# Tuning a minibinder against a fungal isochorismatase-like protein

The target is an isochorismatase-like domain-containing protein from the fungus Exophiala, and the sequence used here may be a single domain of it.

Target sequence: MSAPGSITSSAGTPTALLLIDIQVGLNTSHGLFGTERSTPKFEENIKSLLSAVRKYNDTSSTSWPITIFHIFHKSLNPESPLYPDSSRHPGGVEFQPCAQPIESSQHEIVFSKSTNSAFINTPLESYIRSKGIKQLIIAGLVTDHCVSTSTRMAKDLAVVEPEKLFIVSDATGTFNRGGFDAETVHRVNLASLRGEFANVVTTEEVLSGLINLH

The site of interest combines a helical stretch, running from Pro123 to Lys131, with a strand that carries Ile109, Val110 and Phe111. Nearby loops contribute Glu103, Ser104, Gln106, Asn121 and Thr122, giving a mix of hydrophobic, polar and charged groups.

The binder has 66 residues and forms two helices joined by a loop.

Starting sequence: MSDDDEREDIRRQLAHYERLERAFVRQMAEARKEGRPLRRKRMLDFLREVLAYARAKIAELRAKLR

Structure prediction before any mutation:
């Protein structure tokens, strides 16, 4: 029937980039989330996405700037590296250097969650609907938990049309789990999302689609 | 679809937005504790906007049940 979803230039389609849980504490060597991580170019690709979107938002007289959502997890568990006042893991809750929000930007929104989903008891759905956002691009950590749950809920809530819901495979990552290596966990979970819940794309495909090299 | 099915769906939506309204109010209280002034402003501006949206949806849905 129709081709798989393709990323549309933001000039014609109001777009948001959702960055999930890109926090210091997830990548510490003390490894509460796992001892190895998938996606070796994760940080590089996050930097590329942010740089391109920020340049797009600054360069043009566009009527449709791209919203960047910086969601961070605030764990309720004092033992978690993502617990805000952790003496055991100081600074773990803070955003990684590759994903620091620009505080003065009107296009960069920061909010927290305490569950796996970016949608549960957060303003995300309300904002997407109230601003008329029609295309949602999801990246961050971790593929099989917060990213998976958020992607599945975005589909089930129908926050955008299915053809306009994307997960960025090389800007998403996870850890080894249950006796499986990190790359296997990552790939299996992306396979389970592909088609039914979201379109799976690469960072390069996002950059090409958003910048529109006509 | 019956009128009863439509009203039940409206009640589910209403309960959803009422839960969100309470959550946004709590999040505003937490956001006021953020020490970085520009981040605090952005978080509060964002929450005020979505709170207004939720309240508008609640009013709309309540009107449909009358």
């Amino acid at each position: 029937m129709s081709a798989p979803g393709s990323i549309t230039s933001s000039a014609g389609t109001p777009t948001a980039l959702l960055l999930i849980d890109i926090q210091v504490g997830l990548n510490t060597s003390h490894g509460l989330f796992g001892t190895e991580r998938s996606t070796p170019k994760f940080e590089e690709n996050i930097k590329s996405l942010l740089s391109a979107v920020r340049k797009y938002n600054d360069t043009s007289s566009t009527s449709w700037p791209i919203t960047i959502f910086h969601i961070f997890h605030k764990s309720l568990n004092p033992e978690s590296p993502l617990y805000p006042d952790s003496s055991r893991h100081p600074g773990g809750v803070e955003f990684q250097p590759c994903a620091q929000p620009i505080e003065s930007s009107q296009h960069e929104i920061v909010f927290s969650k305490s569950t796996n989903s970016a949608f549960i008891n957060t303003p995300l759905e309300s904002y997407i609907r109230s601003k008329g956002i029609k295309q949602l691009i999801i990246a961050g950590l971790v593929t099989d938990h917060c990213v998976s749950t958020s992607t599945r809920m975005a589909k089930d809530l129908a926050v955008v049309e299915p053809e306009k819901l994307f997960i960025v495979s090389d800007a998403t990552g996870t850890f080894n789990r249950g006796g499986f290596d990190a790359e296997t966990v990552h790939r299996v979970n992306l396979a389970s999302l592909r088609g039914e819940f979201a379109n799976v794309v690469t960072t390069e495909e996002v950059l090409s689609g958003l910048i529109n090299l006509h | 679809m019956s009128d009863d099915d439509e009203r039940e769906d409206i009640r589910r939506q209403l309960a959803h937005y009422e839960r969100l309204e309470r959550a946004f109010v709590r999040q505003m209280a937490e956001a006021r504790k953020e020490g970085r002034p520009l981040r605090r402003k952005r978080m509060l501006d964002f929450l005020r906007e979505v709170l207004a949206y939720a309240r508008a949806k609640i009013a709309e849905l309540r009107a449909k049940l009358r």

All structures and binding effects described here are computed predictions, not measurements. Each design adds mutations to the best sequence so far, called the reference, and is compared with it. The first reference is the starting binder, which has no reliably predicted position on the target.

## F46W

Binder Phe46, in the second helix, becomes the larger tryptophan. Without a dependable model of the complex, the phenylalanine has no contacts to describe.

The design ranks worse and is discarded. Its placement is still uncertain, so no specific interaction explains the decline.

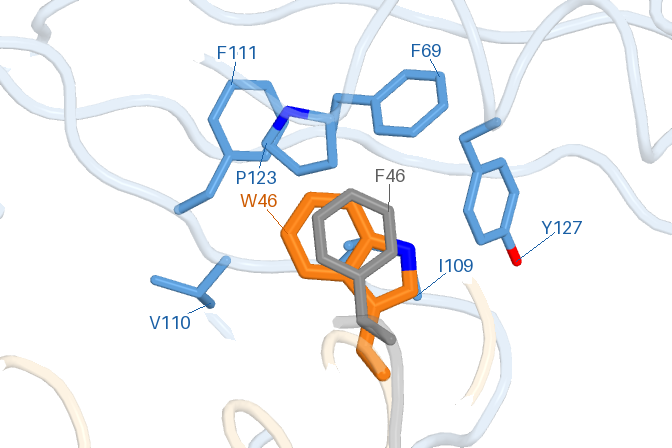
F46W near target Ile109, Phe111, Pro123 and Tyr127, with the old side chain in gray, the new one in orange and target residues in blue. Throughout, dashed lines are the polar contacts of just the one model drawn; the text counts only contacts that most of the models share.

## F24L

In the first helix, binder Phe24, which likewise has no assignable partner, is replaced by leucine.

Predicted binding improves, and this becomes the reference. The binder now takes a defined position, with Leu24 resting against target Pro123. A smaller, more flexible hydrophobic side chain may fit against the proline ring more easily than a phenyl group does.

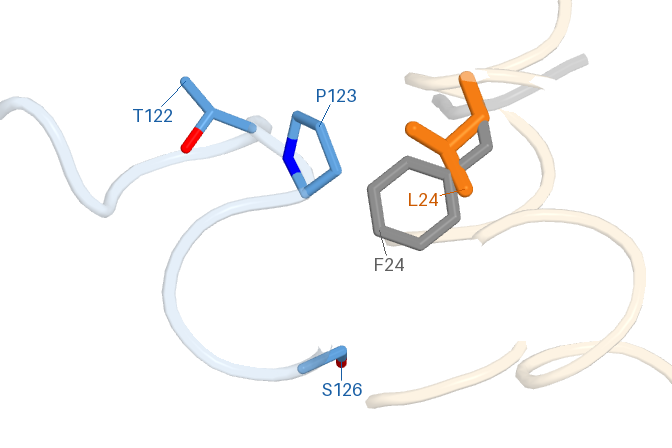
F24L beside target Thr122, Pro123 and Ser126.

## L47M

Binder Leu47 contacts target Pro123 from the second helix. The mutation exchanges its branched side chain for the linear one of methionine.

Predicted binding is essentially unchanged, so leucine stays. Met47 only grazes the proline, which suggests that close packing at this position matters little in the current arrangement.

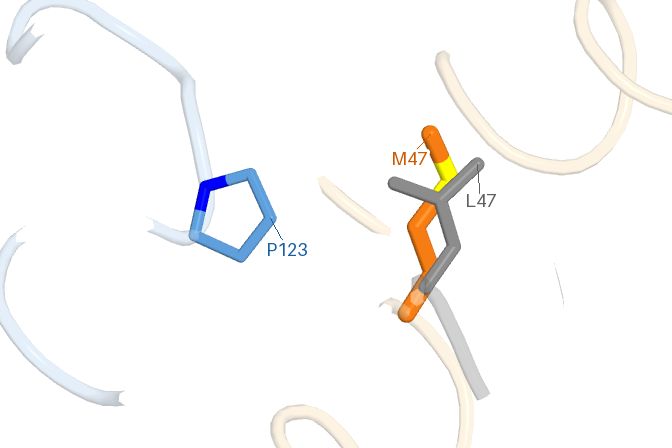
L47M with target Pro123.

## L24H + M43Q

Two hydrophobic binder residues become polar: Leu24, which lies against target Pro123, and Met43, which contacts target Phe72 and Val110 from the second helix.

The pair ranks far better, and both mutations enter the reference. His24 keeps the Pro123 contact while also packing against and hydrogen bonding to target Ser126. Gln43 has no consistent partner in this model.

The wider interface shifts too. Binder His16 gains a hydrogen bond and packing with target Glu125, and binder Arg42 bonds to the backbone of target Glu103. Binder Glu30 and Arg36 lose their salt bridges to target Lys74 and Glu94, respectively, and binder Leu38 leaves Glu103.

Histidine plausibly suits this spot because it offers a flat ring to the proline and a polar nitrogen to the serine. Since the mutations arrive together, however, neither can be given the credit alone.

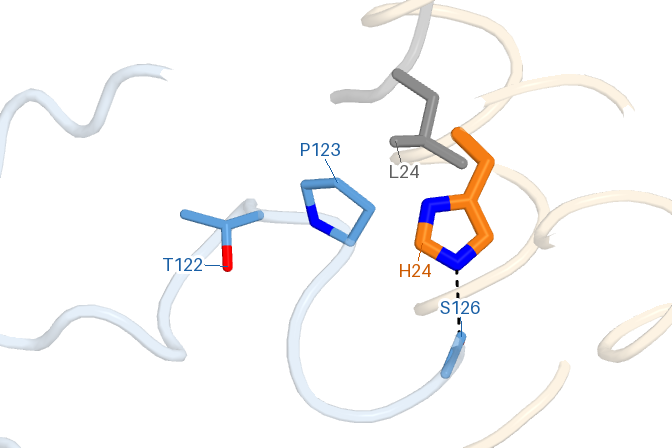
L24H with target Thr122, Pro123 and Ser126.

## Y17L + R26A

Both mutations shorten side chains on the binder's first helix. Tyr17 lightly brushes target Arg129, and Arg26 makes a similarly faint contact with target Asn121.

The combination is computed to be unfavorable and is dropped. Neither replacement maintains contact with the target. Such peripheral contacts may count for more than they appear to, although the effect cannot be divided between the two positions.

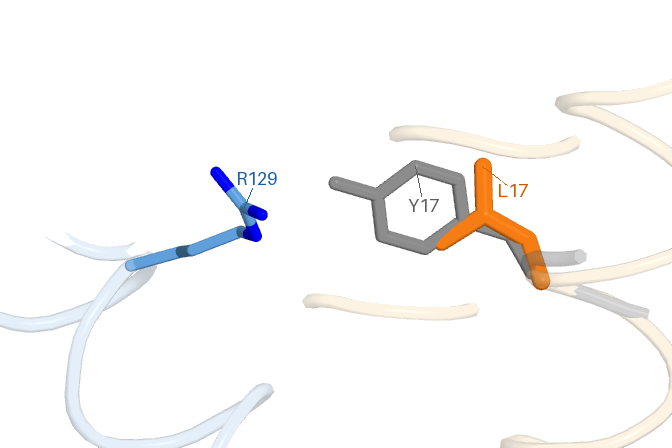
Y17L near target Arg129.

## E6R

This mutation reverses the charge of binder Glu6, which sits early in the first helix and has no lasting contact with the target.

The design ranks about level with the reference and is not adopted. Arg6 finds no partner either, so the position is probably too remote for its charge to matter much.

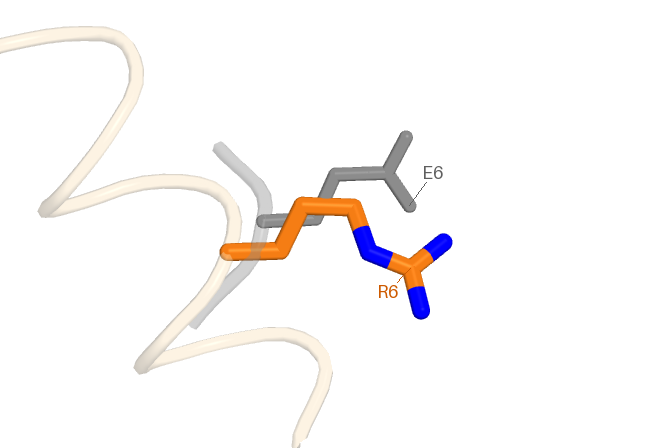
E6R, with no target residue close enough to be drawn.

## F46V

In the current reference, binder Phe46 sits among target Ile109, Phe111, Pro123 and Tyr127, a hydrophobic patch between the strand and the helix. It is replaced by the much smaller valine.

This design is superior by the score and becomes the reference. Val46 reaches all the same target residues. Elsewhere, binder Leu38 regains target Glu103, and binder Arg39 packs against Glu103 and Val110. Binder Arg42 gives up its backbone hydrogen bond, and binder Tyr53 loses contact with target Ser126.

The patch seems to need little bulk, and valine may let the second helix settle more comfortably. That reading agrees with the poorer showing of tryptophan, although F46W was tested before the binder had a defined position.

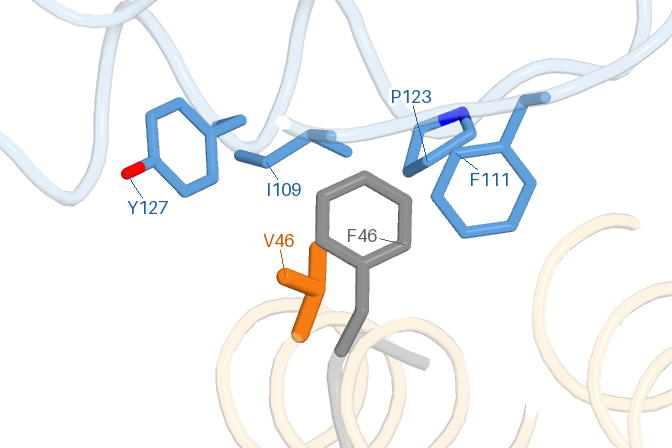
F46V among target Ile109, Phe111, Pro123 and Tyr127.

## R11E

Binder Arg11, a first-helix residue with no regular target partner, changes from positive to negative.

Predicted binding stays about the same, and arginine is retained. Glu11 also remains clear of the target, which probably explains the indifference to charge.

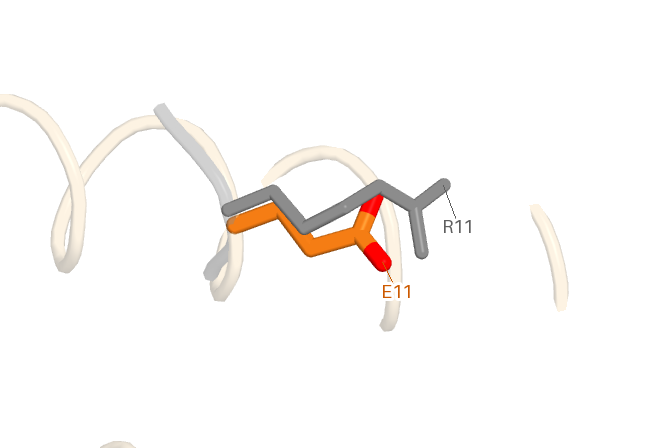
R11E, with no target residue within drawing range.

## E8A

Alanine replaces binder Glu8, another first-helix residue that does not consistently touch the target.

The score hardly distinguishes the two designs, so the reference stands. Ala8 adds no contact, and although alanine generally favors helices, no benefit shows here.

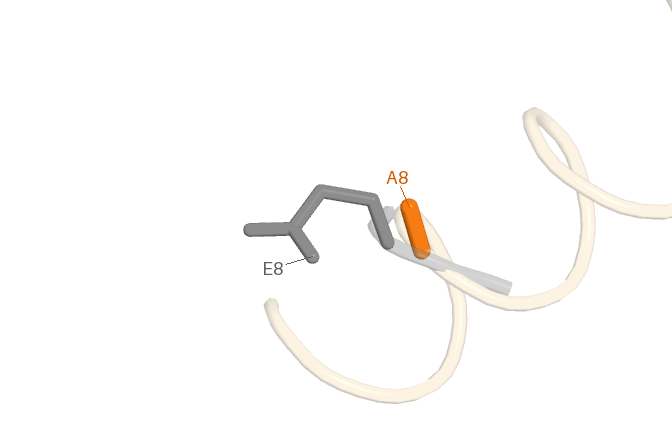
E8A, with no target residue near enough to show.

## L47Y + Y53V

Along the second helix, one side chain grows and another shrinks. Binder Leu47 now contacts target Phe111 and Pro123, while binder Tyr53 lies against target Arg129 and Ser130.

Predicted binding is reduced, and neither mutation is kept. Tyr47 retains leucine's partners, but Val53 loses Arg129 and scarcely reaches Ser130. The hydrogen bond from binder His16 to target Glu125 also disappears. Lost coverage at position 53 is a plausible cause, though the added bulk at 47 could contribute.

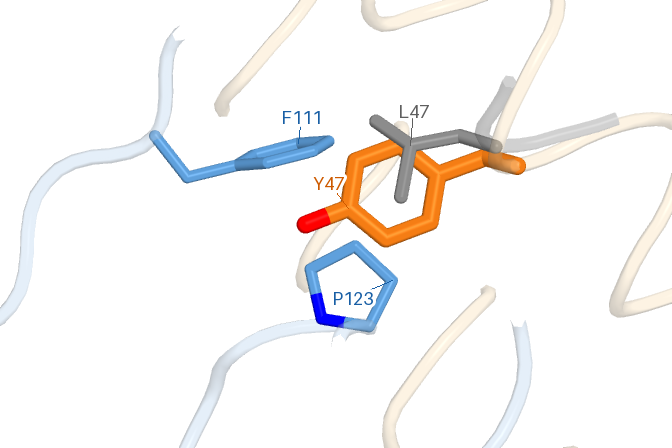
L47Y against target Phe111 and Pro123.

## H24M + R36H

Binder His24, which packs against target Pro123 and Ser126 and hydrogen bonds to the serine, becomes methionine. Binder Arg36, a loop residue in marginal contact with target Glu94, becomes histidine.

The design ranks far worse and is rejected. The binder can no longer be placed on the target with confidence. Methionine cannot reproduce histidine's ring or its hydrogen bond, making position 24 the natural suspect. Yet leucine supported a defined complex earlier without either feature, and the loop mutation may share responsibility.

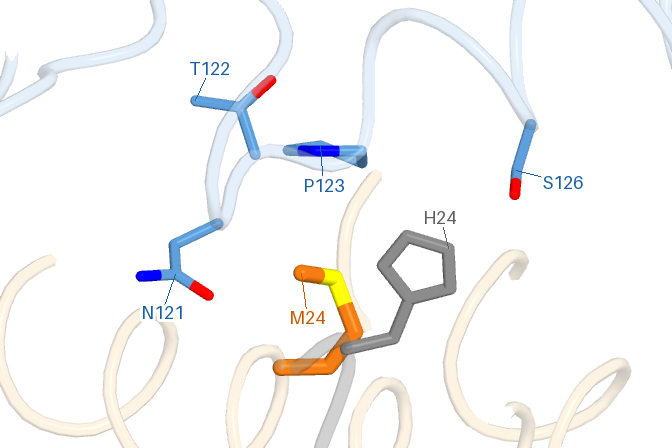
H24M near target Asn121, Thr122, Pro123 and Ser126.

## R39H

Near the start of the second helix, binder Arg39 forms a salt bridge with target Glu103 and packs against both that residue and Val110. Histidine takes its place.

This mutation is computed to be strongly unfavorable, so arginine stays. His39 hydrogen bonds to Glu103, but the salt bridge and packing are gone. Binder Leu38 loses target Glu103 and Ser104, while binder Arg42 trades its contact with target Gln106 for a bond to the Glu103 backbone. A shorter, mostly neutral side chain apparently cannot hold this target loop as arginine does.

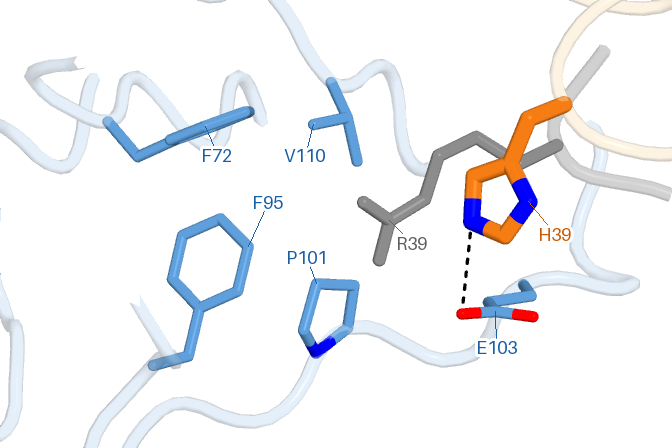
R39H with target Phe72, Phe95, Pro101, Glu103 and Val110.

## R26Q

Binder Arg26, which just reaches target Asn121, is changed to the shorter, uncharged glutamine.

The result is inferior by the score and is set aside. Gln26 has no stable target contact, and binder Val46 loses its packing against target Pro123. Arginine's length or charge may help seat the binder, but its faint contact does not fully explain the effect. This position could also account for some of the decline with Y17L + R26A.

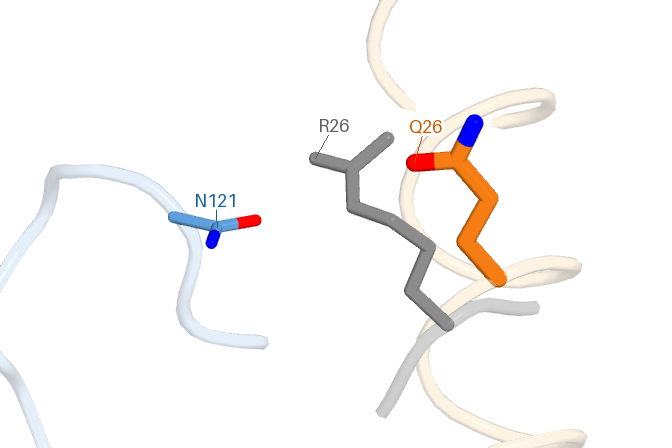
R26Q near target Asn121.

## R39M + E49Q

These mutations neutralize two charges on the second helix. Binder Arg39 pairs with target Glu103 and touches Val110, while binder Glu49 packs against target Lys131 and forms a salt bridge with it.

The design ranks worse, leaving the reference in place. Met39 barely reaches Glu103. Gln49 still packs against Lys131 and replaces the salt bridge with hydrogen bonds to Ser130 and Lys131.

Binder Leu38 again leaves the target loop, and binder Gln43 loses a hydrogen bond to the Val110 backbone that it makes in the current reference. Binder Gln27 gains contact with target Pro123, and Arg42 bonds to the Glu103 backbone. The resemblance to R39H points toward position 39, but whether E49Q hurts or partly compensates is unresolved.

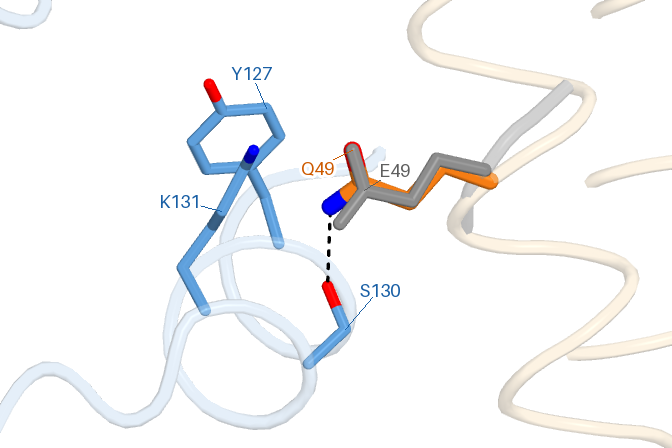
E49Q with target Tyr127, Ser130 and Lys131.

## Y53Q

Glutamine replaces binder Tyr53, whose ring lies against target Arg129 and Ser130.

Predicted binding declines, and tyrosine is kept. Gln53 touches Ser130 but misses Arg129, as valine did. A broad aromatic ring probably covers the arginine side chain better than either smaller residue can.

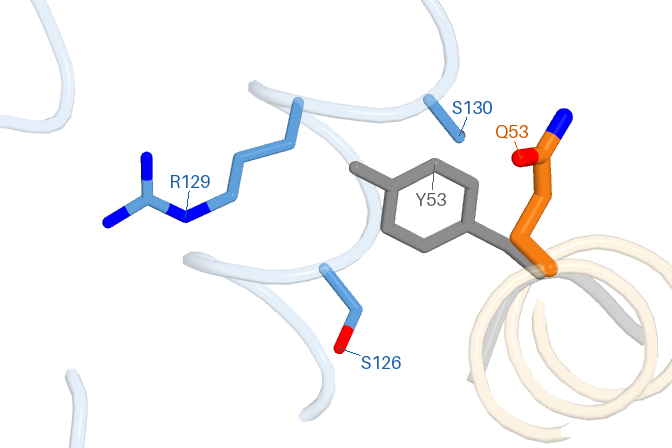
Y53Q beside target Ser126, Arg129 and Ser130.

## R39F

Binder Arg39, the partner of target Glu103 and Val110, is exchanged for hydrophobic phenylalanine.

The design is far inferior by the score and is discarded. Phe39 keeps the Val110 contact but does not engage Glu103. Binder Leu38 loses the target loop once more, and binder Gln43 loses target Phe111. New contacts from binder Gln27 to Pro123 and from Arg42 to the Glu103 backbone do not compensate.

Every replacement tried at position 39 removes the salt bridge and dislodges Leu38, suggesting that the charge pair holds this end of the helix in place.

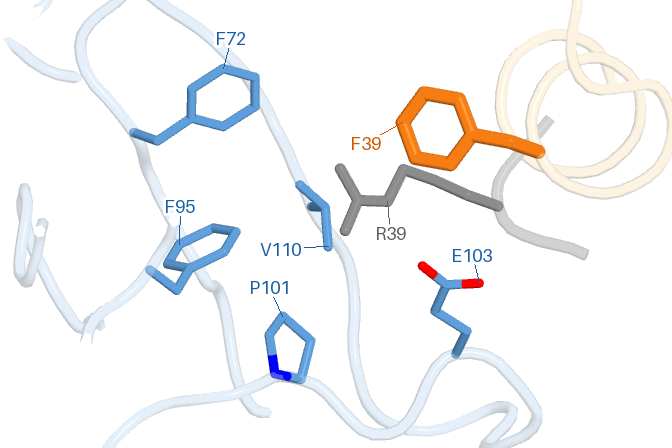
R39F with target Phe72, Phe95, Pro101, Glu103 and Val110.

## Q43N

Binder Gln43 hydrogen bonds to the backbone of target Val110 and packs against Phe111. Asparagine offers the same amide group on a side chain one carbon shorter.

Predicted binding is about unchanged, and glutamine remains. Asn43 preserves both interactions, although binder Val46 loses its contact with Phe111. Either amide seems able to reach the strand.

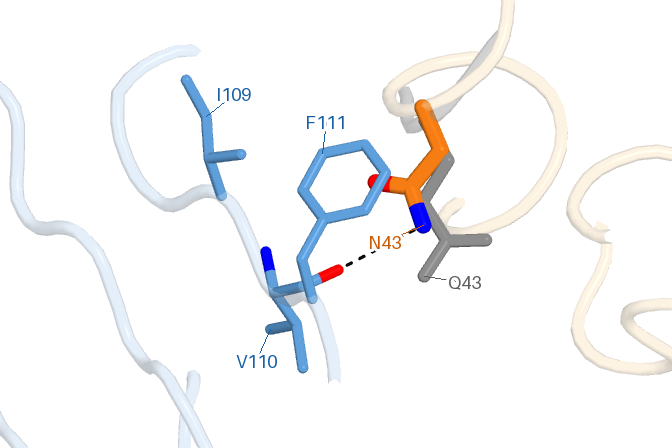
Q43N with target Ile109, Val110 and Phe111.

## The resulting binder

The best design carries F24H, M43Q and F46V relative to the start, with position 24 reached by way of leucine. It ranks far better than the starting binder, and its interface is predicted with confidence.

Final sequence: MSDDDEREDIRRQLAHYERLERAHVRQMAEARKEGRPLRRKRQLDVLREVLAYARAKIAELRAKLR

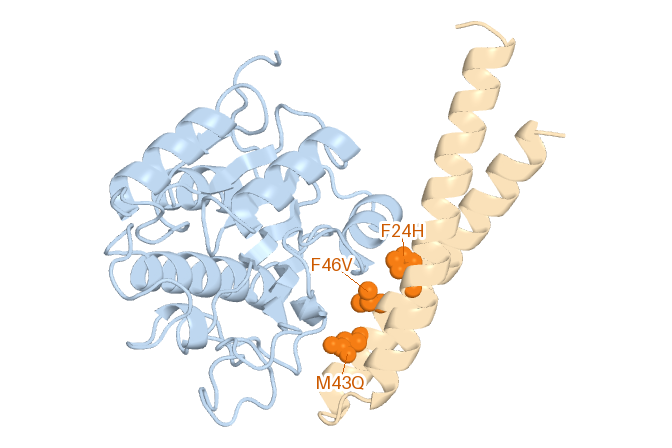
The final complex, with the target in pale blue, the binder in pale orange and side chains that differ from the start as orange spheres.

## What this target wants from a binder

At the center, the predictions favor a compact hydrophobic residue at binder position 46, where valine meets target Ile109, Phe111, Pro123 and Tyr127. Binder Leu47 extends this packing, and Val50 adds contacts with target Ser126 and Tyr127.

Around that core, the favored design uses polar groups. Binder His24 combines packing on target Pro123 with a hydrogen bond to Ser126, and an amide at position 43 bonds to the Val110 backbone, though the benefits of these two were never separated. Binder His16 and Gln27 add hydrogen bonds to target Glu125 and the Asn121 backbone, respectively.

At one end of the second helix, the predictions strongly favor Arg39 opposite target Glu103, with binder Leu38 and Arg42 resting on the same loop. Farther along, they favor the ring of Tyr53 over target Arg129 and Ser130. Binder Glu49 pairs with target Lys131, but its importance was not tested alone.

The changes to avoid, by these calculations, are removing the charge at position 39, placing a large aromatic at 46, and shortening Tyr53 or Arg26. Replacing His24 also looks risky. Positions 6, 8 and 11 lie away from the interface, and the mutations tried there make little difference to predicted binding.